# Designing a minibinder against a bacterial lipocalin-like protein

A surface made of β-strands and loops poses a mixed chemical problem. A binder has to cover nonpolar side chains while leaving backbone groups and charged residues with partners, either its own or water. On this bacterial lipocalin-like domain-containing protein, the site combined alanines, valines and several charged residues on the strands with a proline-containing loop.

Target sequence: MTLAEDLIGTWRLRSRVDHLPDGSVNPEPSLGPDPLGLLIYDRAGNFAAQFMRRDRSSIEPADAASATERQRGRISSNNSTAVGGYDAYFGTYAVDESTSEVTQTLDAALTPSDVGGVVTREMHIVDQELVIRIALTTGEGVAVVRTLRWSREA

The starting minibinder had 70 residues, forming an N-terminal loop and two helices: SNSTENARGADGRKLTLPEKIRHSMEFLEMAMREGRRAAKQGSPELMAQYELMMKQFMVTLKDLKAEAAQ

Modelled complex:
Amino acid sequence: MTLAEDLIGTWRLRSRVDHLPDGSVNPEPSLGPDPLGLLIYDRAGNFAAQFMRRDRSSIEPADAASATERQRGRISSNNSTAVGGYDAYFGTYAVDESTSEVTQTLDAALTPSDVGGVVTREMHIVDQELVIRIALTTGEGVAVVRTLRWSREA
Amino acid sequence: SNSTENARGADGRKLTLPEKIRHSMEFLEMAMREGRRAAKQGSPELMAQYELMMKQFMVTLKDLKAEAAQ
């Protein structure tokens, strides 16, 4: 069975963790330690992803007012991938079976600077677990690897 | 080295020196693969990002190996 065939379906986020170069956990504050997430790949070549921090329902009204100020400055921050503890995007995808790389084109995104972005990620499926790893640099200039683990819902 | 004394994995357990070295090696290899892909795509900005990440991973790995040799 190919990665493309296995990828089709609905995936529930089980963990999203940033690791420092020595493998230790580096907390990621925009979505927190245990966010909710849903990821869908369909047969027509569409994908959709949504993420939410668990404590989003407890955001104070004063924090909501200051969110406009943070949004205005977000282009300069590496935490700009989540708006008020939420991230969402959708678009199209293609699979390279020889490298296990999935290229995603973000037709739409909650974060304005992500619109039209093209990203490629290594993806592996073992025993109904999808693992996605992303090498990135935080706003503080620290290199981390972000690992997302998803379980198949359908 | 002292800054990593309390390093812990995703399960909250203290990481051993061999585990830290293994993670650092895996992350360096990953950044190298992603850097090669960025080069094939002709993206100087992505190449620069992965180059900086590789430097950080290499420094960490070198420090861990030096600690292991003591």
């Amino acid at each position: 069975m190919t990665l493309a065939e296995d990828l089709i379906g609905t995936w529930r986020l089980r963990s999203r963790v940033d690791h420092l170069p020595d493998g230790s956990v580096n907390p990621e504050p925009s979505l927190g330690p245990d966010p909710l997430g849903l990821l869908i790949y369909d047969r027509a070549g569409n994908f959709a992803a949504q993420f939410m921090r668990r404590d989003r329902s407890s955001i104070e009204p004063a924090d909501a007012a200051s969110a406009t100020e943070r949004q205005r400055g977000r282009i300069s921050s590496n935490n700009s991938t989540a708006v008020g503890g939420y991230d969402a995007y959708f678009g199209t995808y293609a699979v390279d079976e020889s490298t296990s790389e999935v290229t995603q084109t973000l037709d739409a995104a909650l974060t304005p600077s992500d619109v039209g972005g093209v990203v490629t990620r290594e993806m592996h499926i073992v025993d109904q677990e999808l693992v996605i790893r992303i090498a990135l640099t935080t706003g503080e200039g620290v290199a981390v690897v972000r690992t997302l683990r998803w379980s198949r819902e359908a | 080295s002292n800054s990593t004394e309390n390093a812990r994995g995703a399960d909250g357990r203290k990481l051993t020196l061999p585990e830290k070295i293994r993670h650092s090696m895996e992350f360096l290899e990953m950044a190298m693969r992603e850097g090669r892909r960025a080069a094939k795509q002709g993206s100087p900005e992505l190449m620069a990002q992965y180059e900086l990440m590789m430097k950080q991973f290499m420094v960490t790995l070198k420090d861990l190996k030096a600690e292991a040799a003591q």

All structures and binding effects described here were computed, and none was measured. Each variant was built on the current lead, the best design up to that point, and compared with it. Residues belong to the binder unless marked as the target's.

## Contacts with the target's proline loop and strands

The first variant was T4I+K20H+Q56F. T4 had grazed target D22, K20 had rested against it, and Q56 had hydrogen-bonded to the backbone of target G141 and A143. The variant ranked far lower than the start and could not be placed reliably on the target. Phenylalanine cannot make the hydrogen bonds of a glutamine amide, which may have contributed.

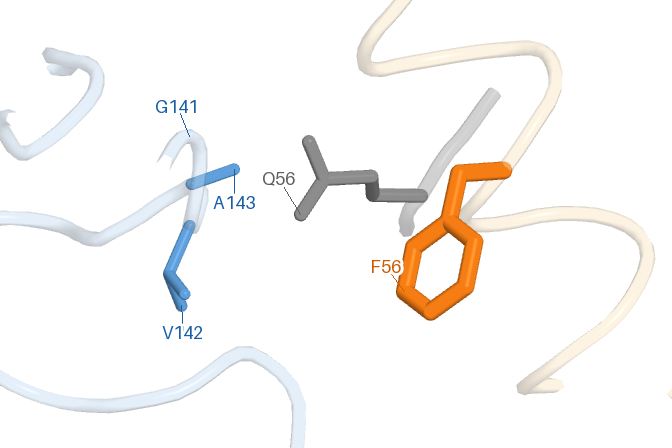
Q56F is overlaid on the earlier pose near target G141, V142 and A143, with the old side chain gray, the new one orange and target residues blue. These views use one predicted model apiece and draw its polar contacts as dashes; the discussion ignores those that don't recur across predictions.

L15D+E34L replaced a leucine lying against target G23 and S24 and a glutamate that just reached target A135. Predicted binding was much weaker, with no dependable bound arrangement. A charge in place of the loop's nonpolar contact was one plausible cause.

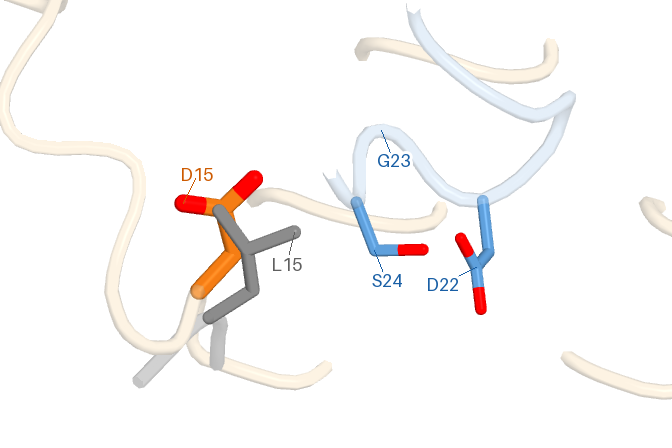
L15D is shown beside target D22, G23 and S24.

M30V+Q56Y+T60Y involved both helices. M30 had nestled among target R133, I134, A135 and V145, Q56 had bonded to the target's strand backbone, and T60 had met target P21 and D22. This variant was predicted to bind far worse, and its placement was uncertain. Valine may have lacked methionine's reach, or the tyrosines may have been too bulky.

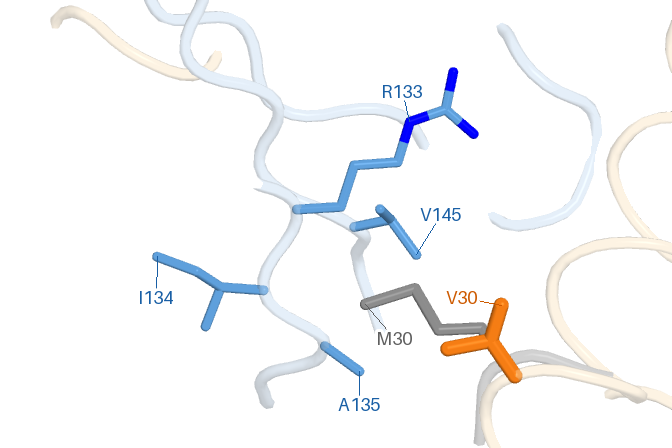
M30V is overlaid on the earlier pose among target R133, I134, A135 and V145.

Before S24W+R37K+T60V, binder S24 shared a backbone hydrogen bond with target P21, R37 formed a salt bridge with target E101, and T60 touched target P21 and D22. The combination ranked far lower and gave no trustworthy complex. Tryptophan could have crowded the target's loop, although its effect was not isolated.

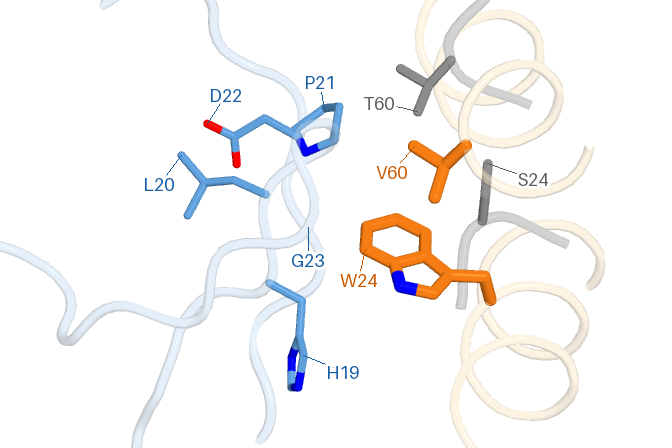
S24W and T60V are shown along the target segment from H19 to G23.

G9V+S24L changed the same serine beside target P21, along with a glycine that skimmed target G23 and V25. Predicted binding was again much weaker, and no clear binding mode emerged. Both replacements of binder S24 were consistent with limited room there, but losing glycine's flexibility could also have mattered.

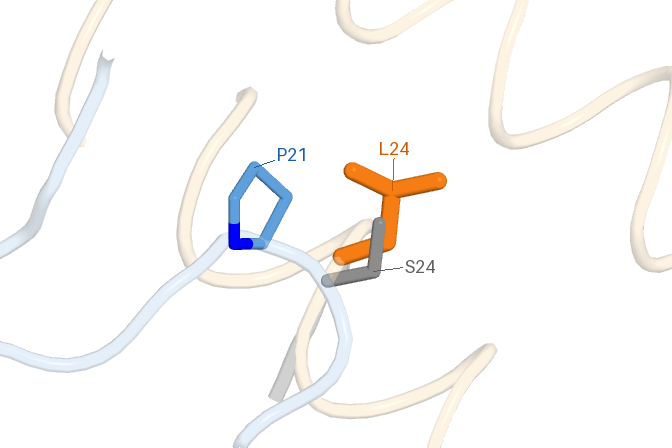
S24L is shown next to target P21.

In R8Y+F27L, the arginine had made a backbone hydrogen bond with target V25, and the phenylalanine had covered target H19, L20, P21 and V145. The variant ranked lower. Y8 only brushed the target, and L27 kept just target P21 and V145, although H23 gained a hydrogen bond to the backbone of target L20. Reduced coverage or the lost loop bond probably outweighed that gain.

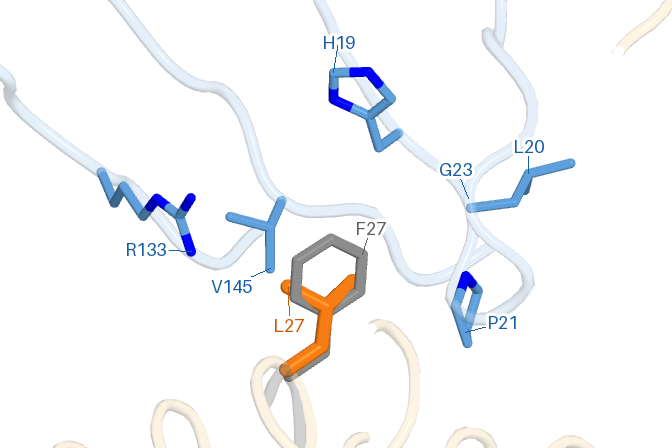
F27L is shown with target H19, L20, P21 and V145.

## The polar rim

L15Y+E34R+R37V altered L15 beside target G23 and S24, E34 at the fringe of target A135, and R37 against target E101 and T120. It was predicted to bind far worse and had no reliable position on the target. Valine could not preserve the salt bridge, one possible reason among the three changes.

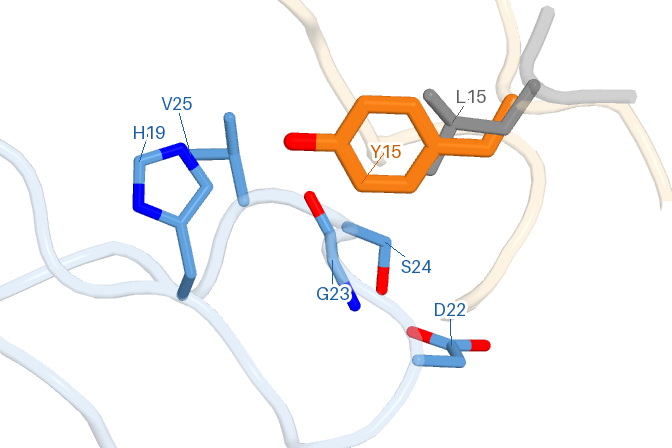
L15Y is overlaid on the earlier pose near target G23, S24 and V25.

R22E+D63K reversed a charge on each helix, at positions with no persistent target contact. The variant ranked higher and became the current lead, so both substitutions were carried forward. Neither new residue engaged the target steadily. Binder S24 settled against target P21, while R8 lost its bond to target V25 and L15 left target G23. These contacts did not explain the improvement.

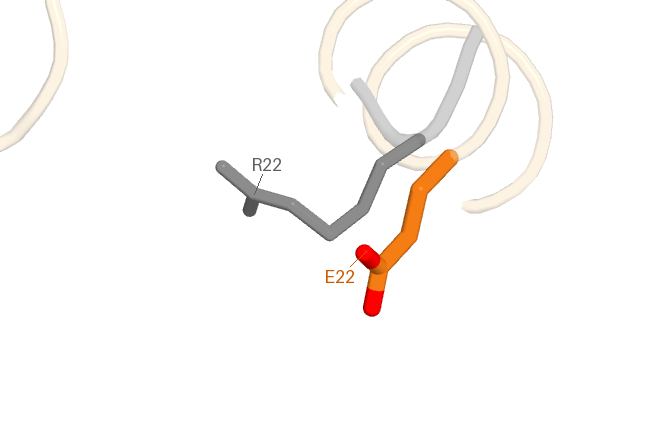
R22E is shown with no target residue near enough to draw.

N6D+R37L replaced an asparagine that grazed target S24 and the arginine that paired with target E101 and bonded to the backbone of target T120. Predicted binding was much weaker. D6 had no steady partner, and L37 lay against target E101 and T120 without the polar bonds. Q41 gained a hydrogen bond to target T120, but Q56 lost its hold on target G141 and A143. Simply covering the target's glutamate seemed a poor substitute for pairing with its charge.

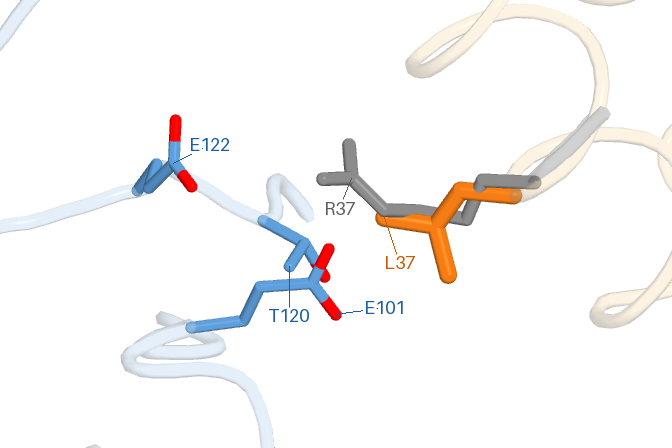
R37L is shown with target E101, T120 and E122.

## The nonpolar center and the adjoining loop

In H23K+M53W, the histidine had bonded to the backbone of target P21 and G23, and the methionine had lain across target A135, L136 and A143. This pair ranked lower. W53 spread farther and hydrogen-bonded to the backbone of target L136 and V144, but K23 lacked histidine's bonds and binder S24 lost target P21. The added strand contacts apparently did not offset the losses at the target's loop.

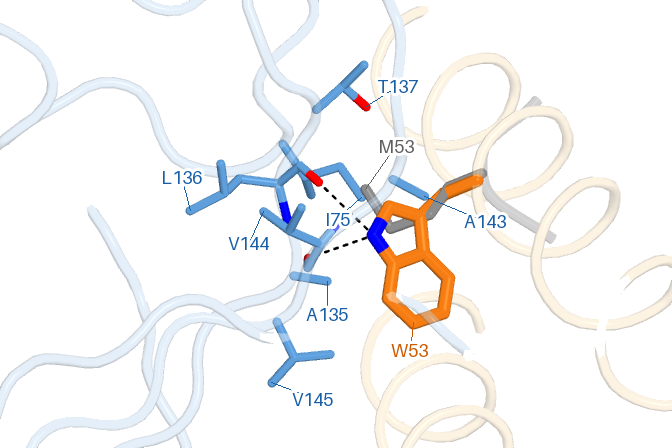
M53W is shown among target I75, A135, L136, A143 and V144.

N6R+K20R+F57L changed N6, in slight contact with target S24, K20 against target D22, and F57 against target P21 and A143. The variant was predicted to bind better, and all three substitutions passed into the current lead. R6 had no steady contact, R20 hydrogen-bonded to the backbone of target D22, and L57 retained target P21. H23 now touched target H19 and traded its backbone bond from target P21 to target L20, while binder S24 let go of target P21. Helix 1 may have found a better seat on the target's loop.

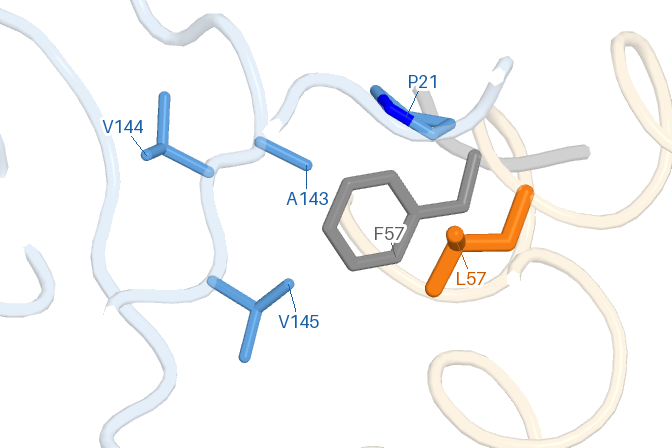
F57L is shown with target P21, A143, V144 and V145.

L15I+R20E+M53W followed. L15 had touched target G23, R20 had bonded to target D22, and M53 had covered target I75, A135, L136 and A143. The result ranked far lower. I15 reached target G23 and S24, while E20 put a negative charge near target D22, where repulsion was likely. W53 bonded to target T137 but lost target I75 and L136, and H23 gave up its bond to target L20.

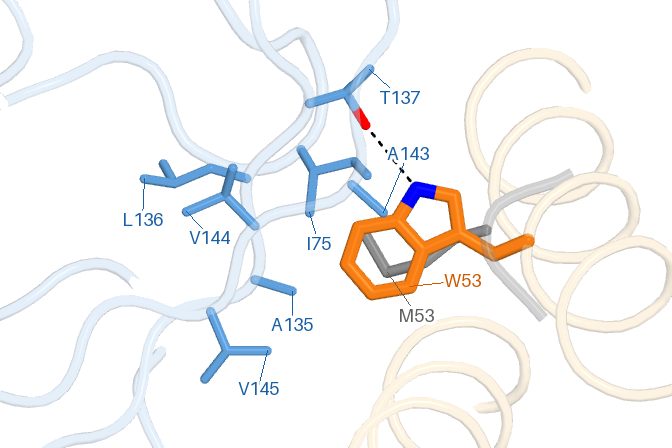
M53W is shown near target I75, A135, L136, T137 and A143.

R20S+F27G+L46N replaced the arginine bonded to target D22, the ring spanning target P21, A143, V144 and V145, and a leucine at the edge of target I75. Predicted binding was much weaker. The binder shifted, and G27 scarcely reached target V145. Because S20 kept the backbone bond and N46 still grazed target I75, the likeliest cause was exchanging a large ring for glycine, which also tends to destabilize helices.

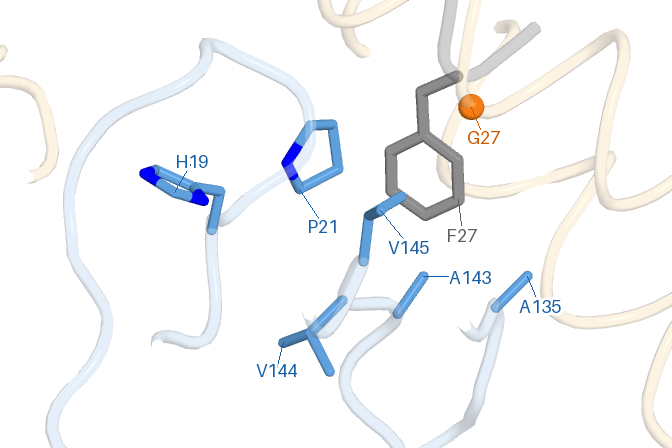
F27G is shown with target P21, A143, V144 and V145.

R20K+L57F restored two starting residues, where R20 had bonded to target D22 and L57 had touched target P21. It was predicted to bind far worse. K20 met target D22 without the hydrogen bond, F57 regained target A143, and H23 lost target H19 and L20. Since R6 remained, the comparison suggested that the current lead depended on R20, L57 or both.

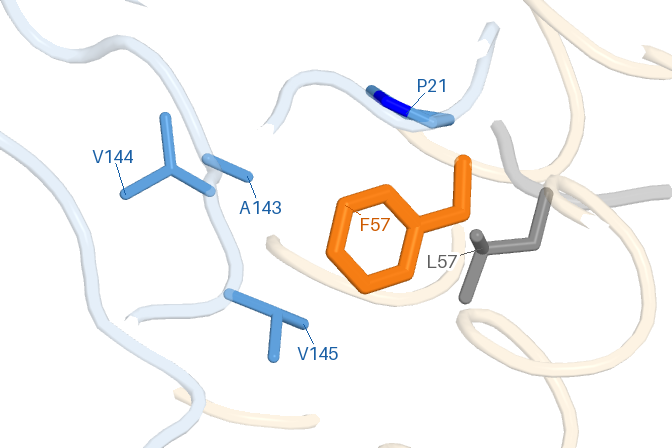
L57F is shown beside target P21, A143, V144 and V145.

## The binder's N-terminal loop and helix faces

Before R6G+A10F+Y50R, R6 had no regular partner, A10 skimmed target S15 and V17, and Y50 leaned on target I75. The variant ranked lower. G6 brushed target S24 and V25, F10 reached target H19, T147 and R149, and R50 bonded to the backbone of target A135. These additions may not have compensated for losing tyrosine's packing.

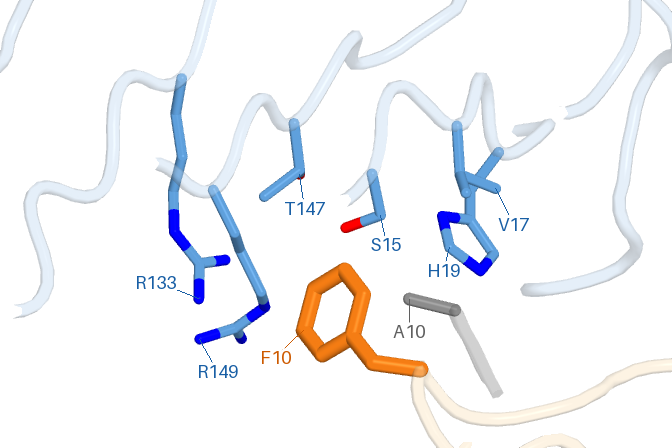
A10F is shown with target S15, V17, H19, T147 and R149.

H23Y+F27M+T60Y changed three residues around target P21, of which H23 had also bonded to target L20 and F27 had reached target A143, V144 and V145. Predicted binding was much weaker. Most packing survived, but Y23 lacked the hydrogen bond, M27 missed target A143, and R20 lost its bond to target D22. Those losses plausibly mattered more than gains such as a salt bridge from E26 to target R133.

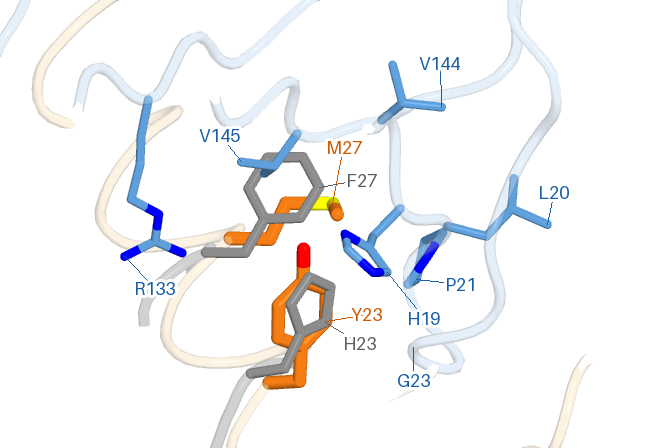
F27M and H23Y are shown with target H19, L20, P21, G23, V144 and V145.

A10N+Q56F replaced the alanine near target S15 and V17 and the glutamine that bonded to target G141 and A143 and touched target V142. It ranked far lower, with no dependable bound structure. As with the earlier aromatic replacements of Q56, the missing amide was a likely contributor.

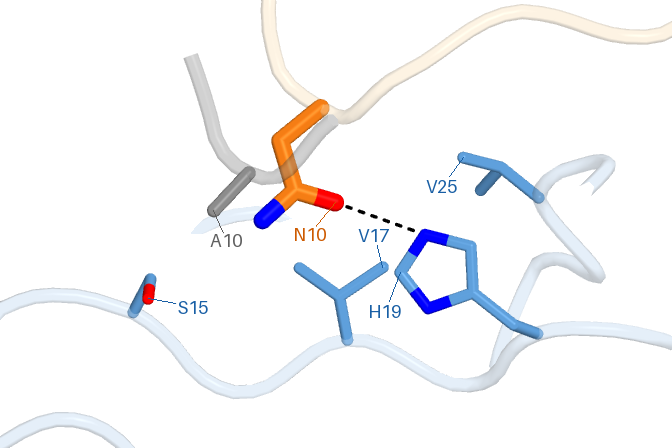
A10N is shown near target S15, V17, H19 and V25.

In R20K+H23L+Y50F, R20 and H23 had bonded to the backbone of target D22 and L20, respectively, and Y50 had rested on target I75. The variant was predicted to bind far worse, and its position was unresolved. Weakened hydrogen bonding to the target's loop was a reasonable explanation, though Y50F was not tested separately.

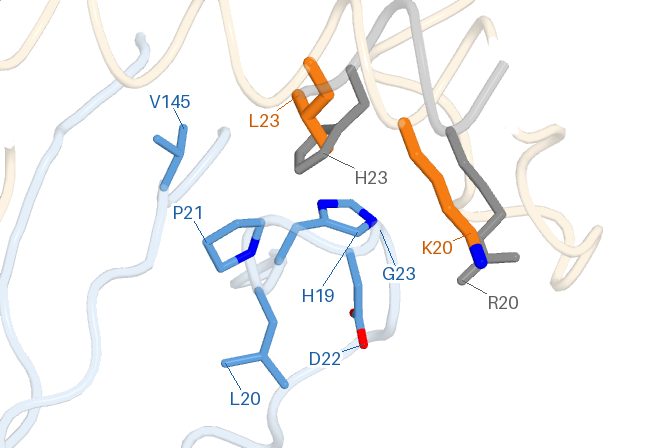
H23L and R20K are shown with the target segment from H19 to G23.

## The whole interface

The best design carried N6R+K20R+R22E+F57L+D63K. It ranked far higher than the start, and its interface was predicted with confidence.

Final sequence: SNSTERARGADGRKLTLPERIEHSMEFLEMAMREGRRAAKQGSPELMAQYELMMKQLMVTLKKLKAEAAQ

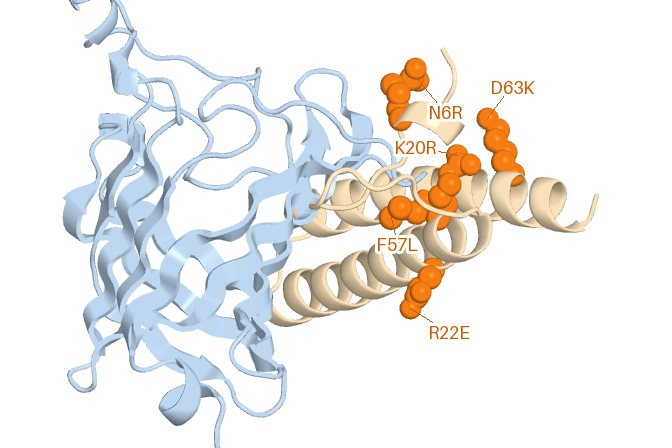
The final complex is shown with the target pale blue, the binder pale orange and the side chains that differ from the start as orange spheres.

The predictions favored a nonpolar center flanked by polar anchors, although every variant combined substitutions, so individual preferences remained inferences. In the center, aromatic F27 bridged target P21 and the strand bearing target V145, while flexible M30 and M53 covered the area around target A135. L57 and compact T60 met target P21, and Q49 and Y50 met target I75.

Around that center, the favored side chains bonded to the target's backbone: R20 to target D22, H23 to target L20, and Q56 to target G141 and A143. Positive R33 and R37 paired with target E122 and E101, respectively.

The predictions argued against aromatics at 56, nonpolar residues at 37, a negative charge at 20, smaller residues at 27 or 30, and added bulk at 24, 53 or 60. They favored keeping the backbone hydrogen bonds and salt bridges over trading them for more packing.